# Side-chain changes in a minibinder against D-lactate dehydratase

The target was D-lactate dehydratase.

Target sequence: MSPPRRALIAITSASASLFQGTETTGLFITEALHPYNVLTAAGFEVDLASETGTYTPDWLSQQPDFLNGDDLATWSNPDSEFRKKLDNMIKASELDPSKYGLFYASAGHAALIDYPTATSLQSIAAQVWANGGIVSSVCHGPAIFANLIDPTTNEPLIKGKRITGFTTEAENTMKIMEELRSWGSEMVEEVADRLGAVYKRAPGIWDDFHVVDGRLVTGQNPASATSTAEAAVAVFETL

Starting binder sequence: QMTSKAYHNMFFKRMFYLLLVAQDKRLAQLDPDSEQAIAIQEQFDEIAEASFELMDEDPSTEGFTEEELEYIRELRRR

Modelled complex:
């Protein structure tokens, strides 16, 4: 039985200060918008959801370097289908997990705060996986795996899997490591190591790079959001 | 046109610039002797040093206006 052609893009509910309070992190906008565009173009019904039904946009993701052209036009139009779904999200706990064949975790640094304990989002991902669907993430999205158990094996979903995500090198280069540690958060590489996954990365911290390990499809950074979603669709089409 | 390393460097030059502008603006609003101002100033100095080092290693000005470059030059003269 093929998984349903319906996808959930997970959104961080958290926000936090960075750079001694001068900036706010939250959802990295294009890490939701790009998979939304890829999935809808591939004929998926696409829902957006966060653990609380709310979100805060990340400061960096709003800069012209990261939000321009058609992306900016969509973001700037509150009546775009993407914005209507994003601004009217319901709580993840109110969704029926059985409706989804693909789970895609978007990110922003704030995902390091809430995703590890986002039990409703994790339950949806686990059911999608158990039912033979695709689980995907980008950037800090692998924080979702921190407490995510595969119900068919009773082991961490990513155990023994090859994954990628936001590099610790990038965190250090951005000069934010002390602030991230103050949240009590694990880095993506640390989650992978602790759960017995094999972390992979591109040579460049901002290279477009994704890893396909069966039905698990992960991308390194915001520049990888489109290619990760495209790879997830390609795997979905084989099921 | 741009190599992956050149794009990476332009990205971090732009990010450092945006942070320095934001922190400089925030510092102007604070009592310079406050704990917040002291913490921001320390991070500002660290980011500025990283920014100058990157610009010395890769002197390309791709992605910057002349006004933005003049701000960086002024910081460097401080």
């Amino acid at each position: 039985m093929s998984p349903p052609r319906r996808a959930l893009i997970a959104i961080t509910s958290a926000s936090a200060s960075l750079f001694q309070g001068t900036e706010t992190t939250g959802l990295f906008i294009t890490e939701a918008l790009h998979p939304y565009n890829v999935l809808t173009a591939a004929g998926f019904e696409v829902d957006l959801a966060s653990e609380t039904g709310t979100y805060t946009p990340d400061w960096l993701s709003q800069q012209p370097d990261f939000l321009n052209g058609d992306d900016l036009a969509t973001w700037s139009n509150p009546d775009s289908e993407f914005r209507k779904k994003l601004d009217n999200m319901i709580k993840a706990s109110e969704l029926d997990p059985s409706k989804y064949g693909l789970f895609y975790a978007s990110a922003g640094h704030a995902a390091l705060i809430d995703y590890p304990t986002a039990t409703s989002l994790q339950s949806i991902a686990a059911q999608v996986w158990a039912n033979g669907g695709i689980v995907s993430s980008v950037c800090h999205g692998p924080a979702i795996f921190a407490n995510l158990i595969d119900p068919t094996t009773n082991e961490p979903l990513i155990k023994g899997k090859r994954i990628t995500g936001f590099t610790t090198e990038a965190e250090n280069t951005m000069k934010i490591m002390e602030e991230l540690r103050s949240w009590g958060s694990e880095m993506v590489e640390e989650v992978a190591d602790r759960l017995g996954a094999v972390y992979k990365r591109a040579p460049g911290i901002w290279d477009d790079f994704h890893v396909v390990d069966g039905r698990l499809v992960t991308g390194q950074n915001p520049a990888s959001a489109t290619s990760t979603a495209e790879a997830a669709v390609a795997v979905f089409e084989t099921l | 046109q741009m190599t992956s390393k050149a794009y990476h460097n332009m990205f971090f030059k732009r990010m450092f610039y945006l942070l320095l502008v934001a922190q400089d603006k925030r510092l102007a609003q604070l009592d310079p002797d406050s704990e917040q101002a002291i913490a921001i100033q320390e991070q500002f100095d660290e980011i500025a040093e990283a920014s100058f080092e990157l610009m010395d290693e890769d002197p390309s000005t791709e992605g910057f206006t002349e006004e933005e470059l003049e701000y960086i030059r002024e910081l460097r003269r401080r």

All structures and binding outcomes described here were computed, and none was measured.

## Step 1: I47V

The predicted effect of I47V on the starting binder was negative. Ile47, in the binder's second helix, had rested against target Phe19 and Lys175. Valine, one carbon shorter, reached only Lys175. The lost nonpolar contact probably outweighed a new one between binder Ala22 and target Glu23, and the starting binder remained the parent sequence.

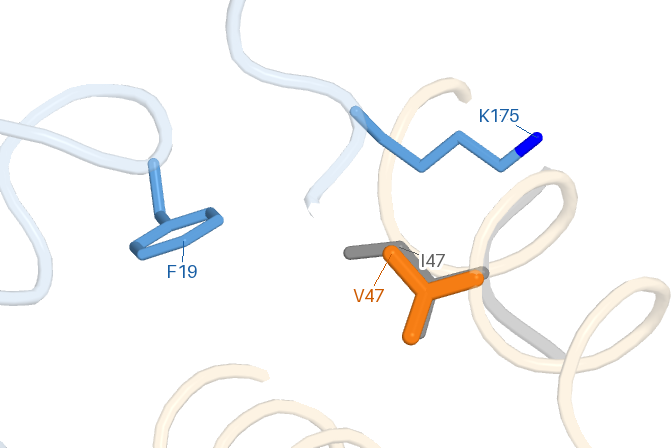
I47V beside target Phe19 and Lys175, with the old side chain gray, the new one orange and the target residues blue. The close-ups each come from a single predicted structure, whose polar contacts are dashed; the text goes by what most predictions agree on, which may be fewer bonds.

## Step 2: F12M/M15I

F12M/M15I, both in the first helix, had a positive predicted effect. Binder Phe12 had touched target Thr173 and Ile205, whereas Met12 touched Thr173 and Trp206. Binder position 15 moved from target Met174 to Trp206 as well. Elsewhere, binder Gln36 gained a hydrogen bond to the backbone of target Gln20, while binder Gln23 left target Thr22.

Gathering nonpolar side chains around the broad tryptophan ring may have helped, although neither mutation was tested alone. Both entered the parent sequence.

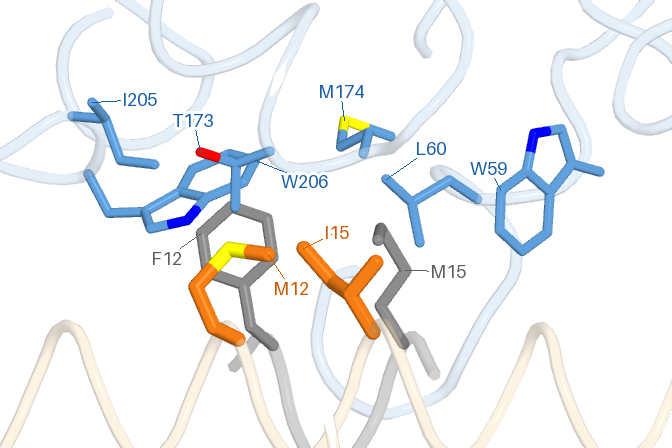
F12M/M15I among target Trp59, Leu60, Thr173, Met174, Ile205 and Trp206.

## Step 3: F11W/I47Q

For F11W/I47Q, the predicted effect was strongly negative. In the parent sequence, Phe11 in the first helix lay against target Trp206, and Ile47 against target Lys175. The variant could not be placed reliably on the target, so its contacts were unknown. Tryptophan may have been too bulky, or glutamine too polar. Neither was kept.

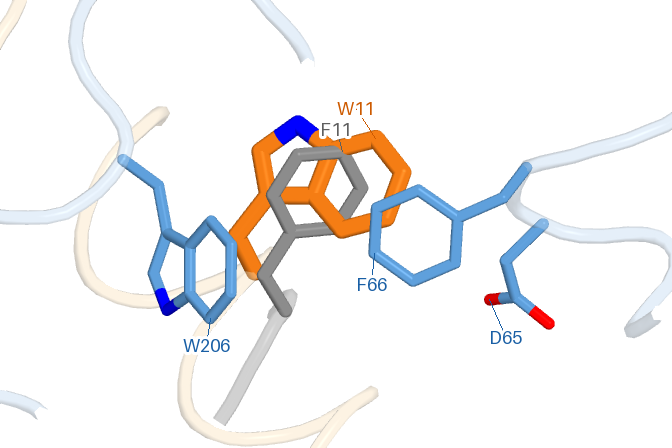
F11W with target Asp65, Phe66 and Trp206.

## Step 4: H8T/L19W

The first-helix pair H8T/L19W had a strongly negative predicted effect and was discarded. Binder Thr8 still touched target Trp206 but lacked the hydrogen bond from His8 to target Asp207. Binder Leu19 had met target Phe19 and Trp59, and the larger tryptophan exchanged Trp59 for Lys175. Binder Gln36 and Ile40 also lost hold of target Gln20. The missing hydrogen bond, a shift caused by the added bulk, or both could have been responsible.

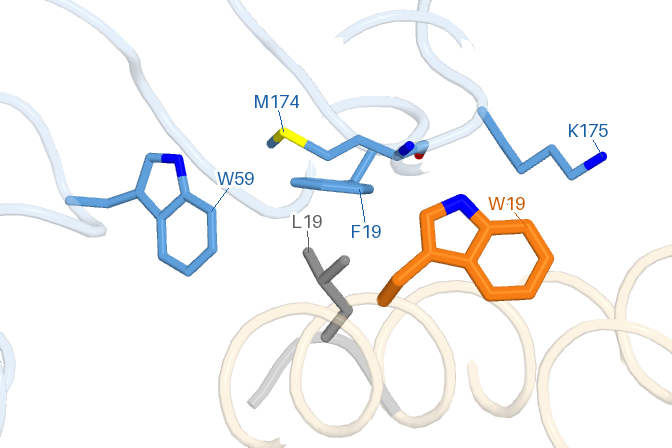
L19W with target Phe19, Trp59, Met174 and Lys175.

## Step 5: L19N/I40S

With L19N/I40S, the predicted effect was again strongly negative, and the parent sequence stood. Binder Leu19 had sat against target Phe19 and Trp59, and binder Ile40, in the second helix, against target Gln20. No dependable binding arrangement emerged for the variant. Both mutations replaced hydrocarbon with polar groups, which plausibly removed surface that the interface needed to bury.

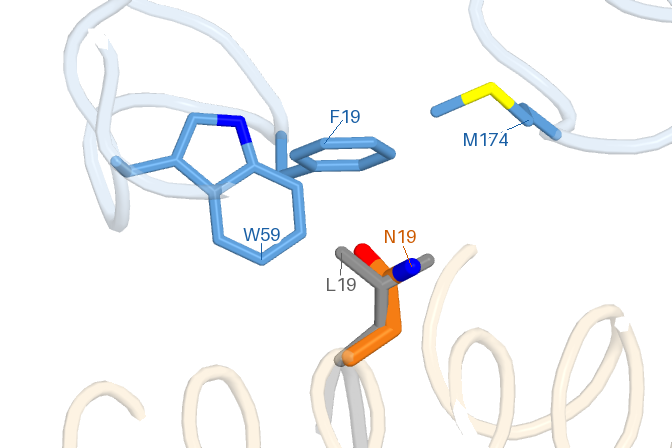
L19N overlaid on the parent sequence's pose, with target Phe19, Trp59 and Met174.

## Step 6: M12W/A22L

M12W/A22L produced a large negative predicted effect and was dropped. Binder Met12 had fitted against target Thr173 and Trp206, while Ala22, farther along the same helix, only grazed target Thr22 and Glu23. Both side chains grew, so crowding was a possible cause, but the variant's placement was too uncertain to show it.

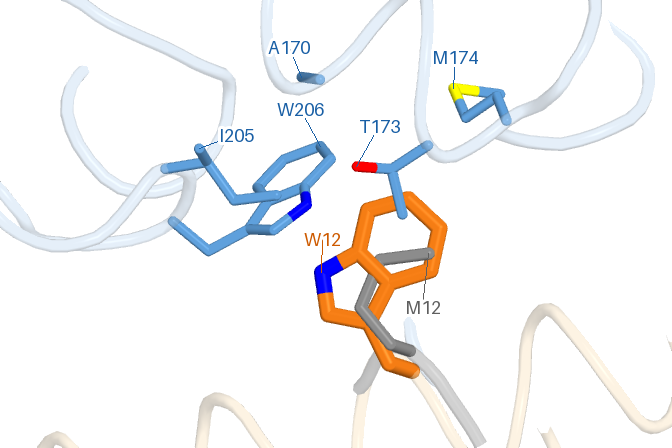
M12W with target Ala170, Thr173, Met174, Ile205 and Trp206.

## Step 7: H8L

On its own, H8L had a negative predicted effect, leaving the parent sequence unchanged. Leucine preserved the contact with target Trp206, but its hydrocarbon side chain could not hydrogen-bond to Asp207. Binder Phe11 and Ile15 slipped off Trp206 and met target Asp65 and Leu60, respectively, while binder Ile47 reached target Phe19. This suggested that a polar link at position 8 helped to seat the first helix.

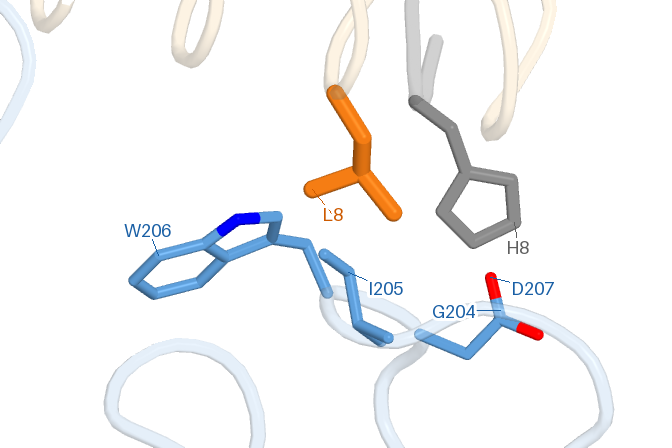
H8L with target Gly204, Ile205, Trp206 and Asp207.

## Step 8: F11Y/R26M

The predicted effect of F11Y/R26M was strongly negative, and neither mutation was retained. Binder Phe11 had contacted target Trp206, and binder Arg26, late in the first helix, target Thr22. The modelled complex was too doubtful to give new contacts. Tyrosine's hydroxyl may have been costly to bury, though the loss of arginine's charge could also have mattered.

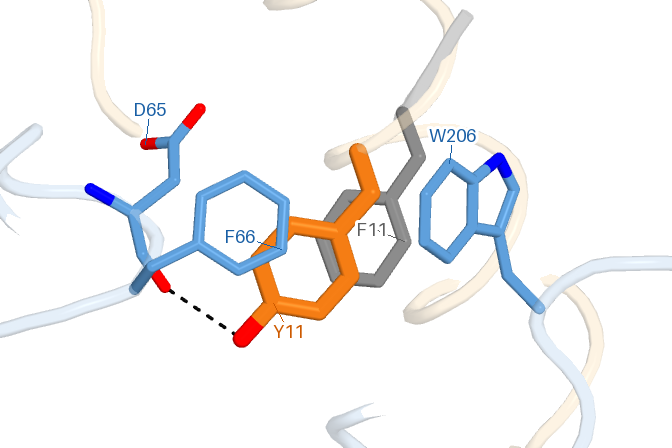
F11Y with target Asp65, Phe66 and Trp206.

## Step 9: F16D/A39M

F16D/A39M also had a strongly negative predicted effect and was set aside. Binder Phe16, in the first helix, had just brushed target Thr173, and binder Ala39, in the second, had leaned on target Gln20. Without a trustworthy structure for the variant, the contacts could not show whether the new negative charge or the longer methionine did the harm.

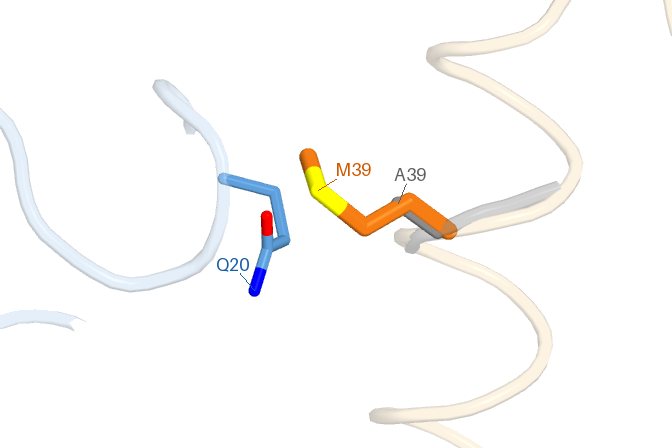
A39M overlaid on the parent sequence's pose, with target Gln20.

## Step 10: H8Y/R26Y

For H8Y/R26Y, the predicted effect was negative. Binder Tyr8 spread over target Ile205 and Trp206 but gave up the hydrogen bond to Asp207. Binder Tyr26 touched target Thr22 as arginine had, now joined by binder Gln23, while binder Gln36 and Ala39 parted from target Gln20. The added packing apparently did not repay these losses, and the parent sequence stayed as it was.

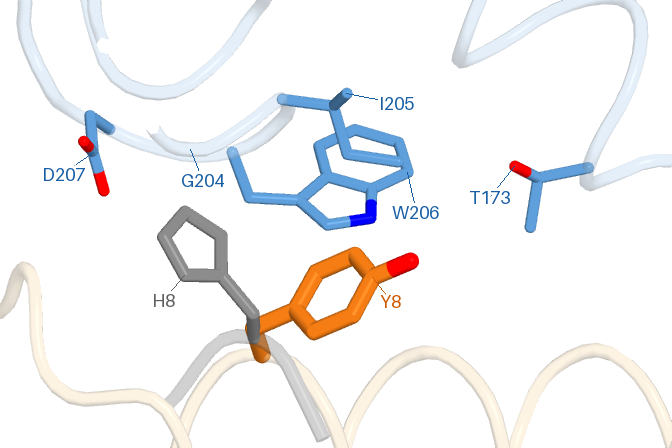
H8Y with target Thr173, Gly204, Ile205, Trp206 and Asp207.

## Step 11: H8N

H8N had a strongly positive predicted effect. Like histidine, binder Asn8 touched target Trp206 and hydrogen-bonded to Asp207. It also met target Gly204 and formed hydrogen bonds to the backbone of Ile205 and Trp206. Nearby, binder Tyr7 settled against Trp206, and binder Ile15 reached target Leu60 and Phe66.

Asparagine's compact amide can both donate and accept hydrogen bonds, which probably matched this target loop better than the other side chains tried there. H8N joined the parent sequence.

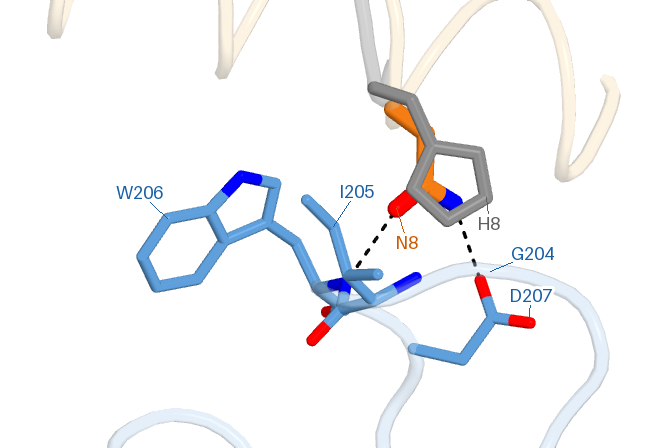
H8N with target Gly204, Ile205, Trp206 and Asp207.

## Step 12: A39L/I47F

The predicted effect of A39L/I47F was neutral, and the pair was not carried forward. Binder Leu39 stayed on target Gln20, while binder Phe47 kept target Lys175 and added Phe19. Binder Gln23 gained a hydrogen bond to the backbone of that same Phe19. However, binder Ile15 lost target Trp206 and binder Phe16 lost target Thr173, so gains and losses may have cancelled.

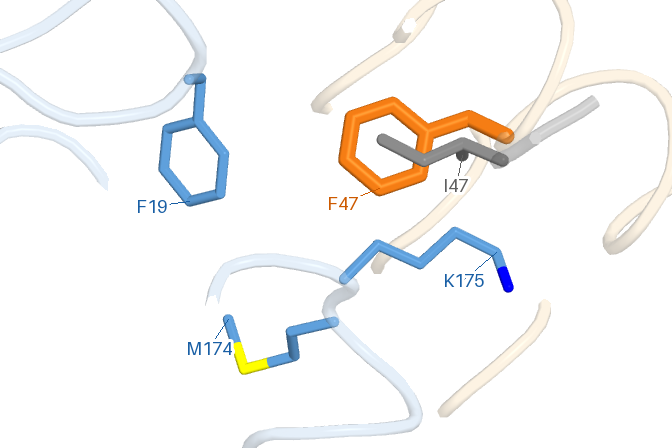
I47F with target Phe19, Met174 and Lys175.

## Step 13: F16Y/L19I

F16Y/L19I gave a positive predicted effect, and both mutations entered the parent sequence. Binder Tyr16 kept the contact with target Thr173 and added a hydrogen bond to its backbone. Binder Ile19 met target Phe19 and Trp59, as leucine had. Binder Gln23 now touched target Phe19 and bonded to its backbone, while binder Arg26 left target Thr22. Either tyrosine's hydroxyl or isoleucine's different branching could have improved the fit.

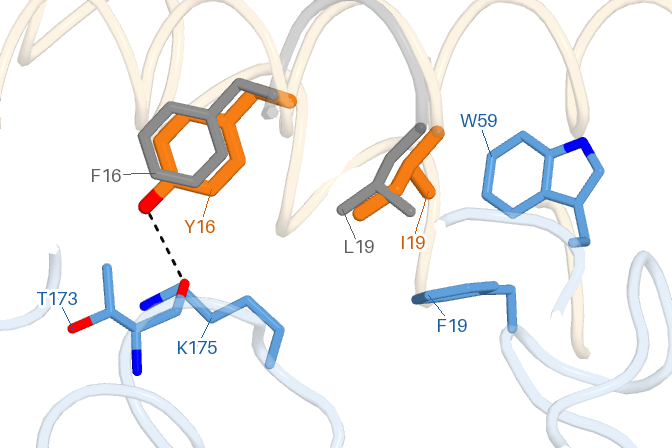
F16Y/L19I with target Phe19, Trp59, Thr173 and Lys175.

## Step 14: Q23E/E46D

With Q23E/E46D, the predicted effect was essentially neutral. Binder Glu23, in the first helix, still touched target Phe19 and Thr22 but lost the backbone hydrogen bond, perhaps because glutamate lacks glutamine's amide donor. In the second helix, binder Asp46 kept the contact with target Lys175 and added a salt bridge. Binder Leu18 and Arg26 picked up target Leu60 and Thr22, respectively. These changes seemed to balance, and the parent sequence was retained.

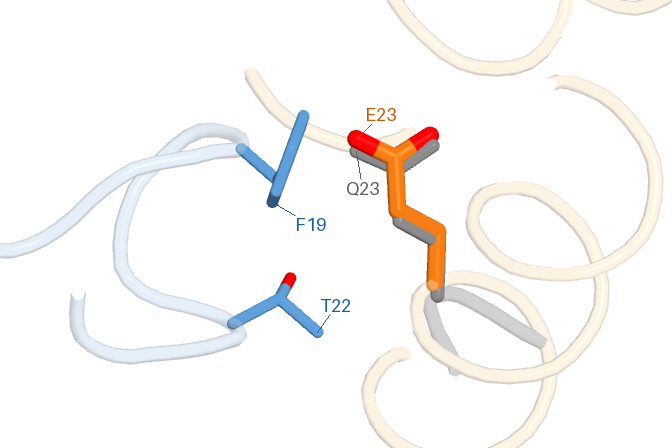
Q23E with target Phe19 and Thr22.

## Step 15: Y16N

Y16N had a roughly neutral predicted effect, and tyrosine stayed in the parent sequence. Binder Asn16 lost both the packing and the hydrogen bond to target Thr173 and found no lasting partner, while binder Arg26 returned to target Thr22. Tyrosine's contacts therefore appeared dispensable. This hinted that L19I mattered more in step 13, although it was never tested alone.

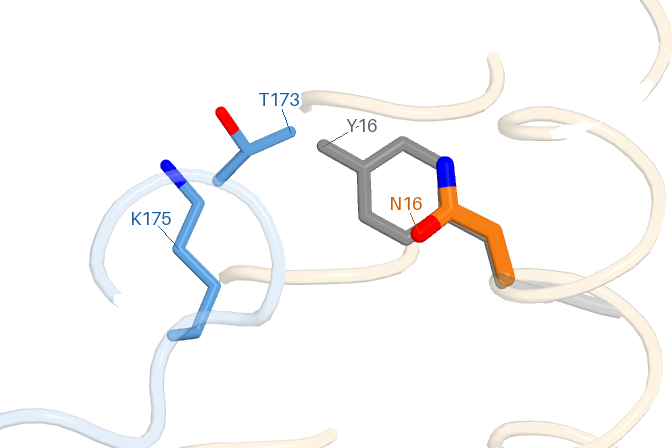
Y16N with target Thr173 and Lys175.

## The final design and what the predictions favored

The best design came from step 13 and carried H8N/F12M/M15I/F16Y/L19I. Relative to the starting binder, the combined predicted effect was strongly positive, and the interface was modelled with confidence.

Final binder sequence: QMTSKAYNNMFMKRIYYLILVAQDKRLAQLDPDSEQAIAIQEQFDEIAEASFELMDEDPSTEGFTEEELEYIRELRRR

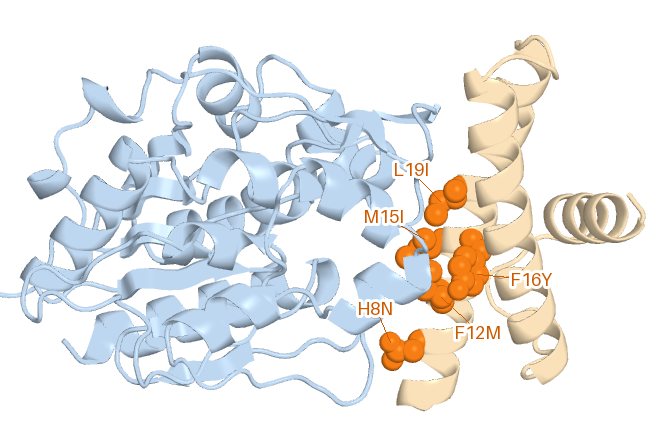
The whole final complex, with the target pale blue, the binder pale orange and the side chains that differ from the start as orange spheres.

The predictions most clearly favored a small amide at binder position 8, hydrogen-bonded to the target loop at Ile205, Trp206 and Asp207. Around it, the favored design had aromatic Tyr7 and Phe11, flexible Met12 and branched Ile15 against target Trp206, with a medium-sized nonpolar residue at position 19 against target Phe19 and Trp59. Position 47 appeared to need a nonpolar side chain larger than valine. Binder Ser4 and Arg14 made polar links to target Asp207 and Asp65 but were never varied, while positions 16, 23 and 46 tolerated some polar exchanges.

The predictions disfavored giving up the hydrogen bond at position 8 or shortening Ile47. Larger rings at 11, tryptophan at 12 or 19, asparagine at 19 and aspartate at 16 also looked best avoided, though each was tried only alongside another mutation that could have caused the loss.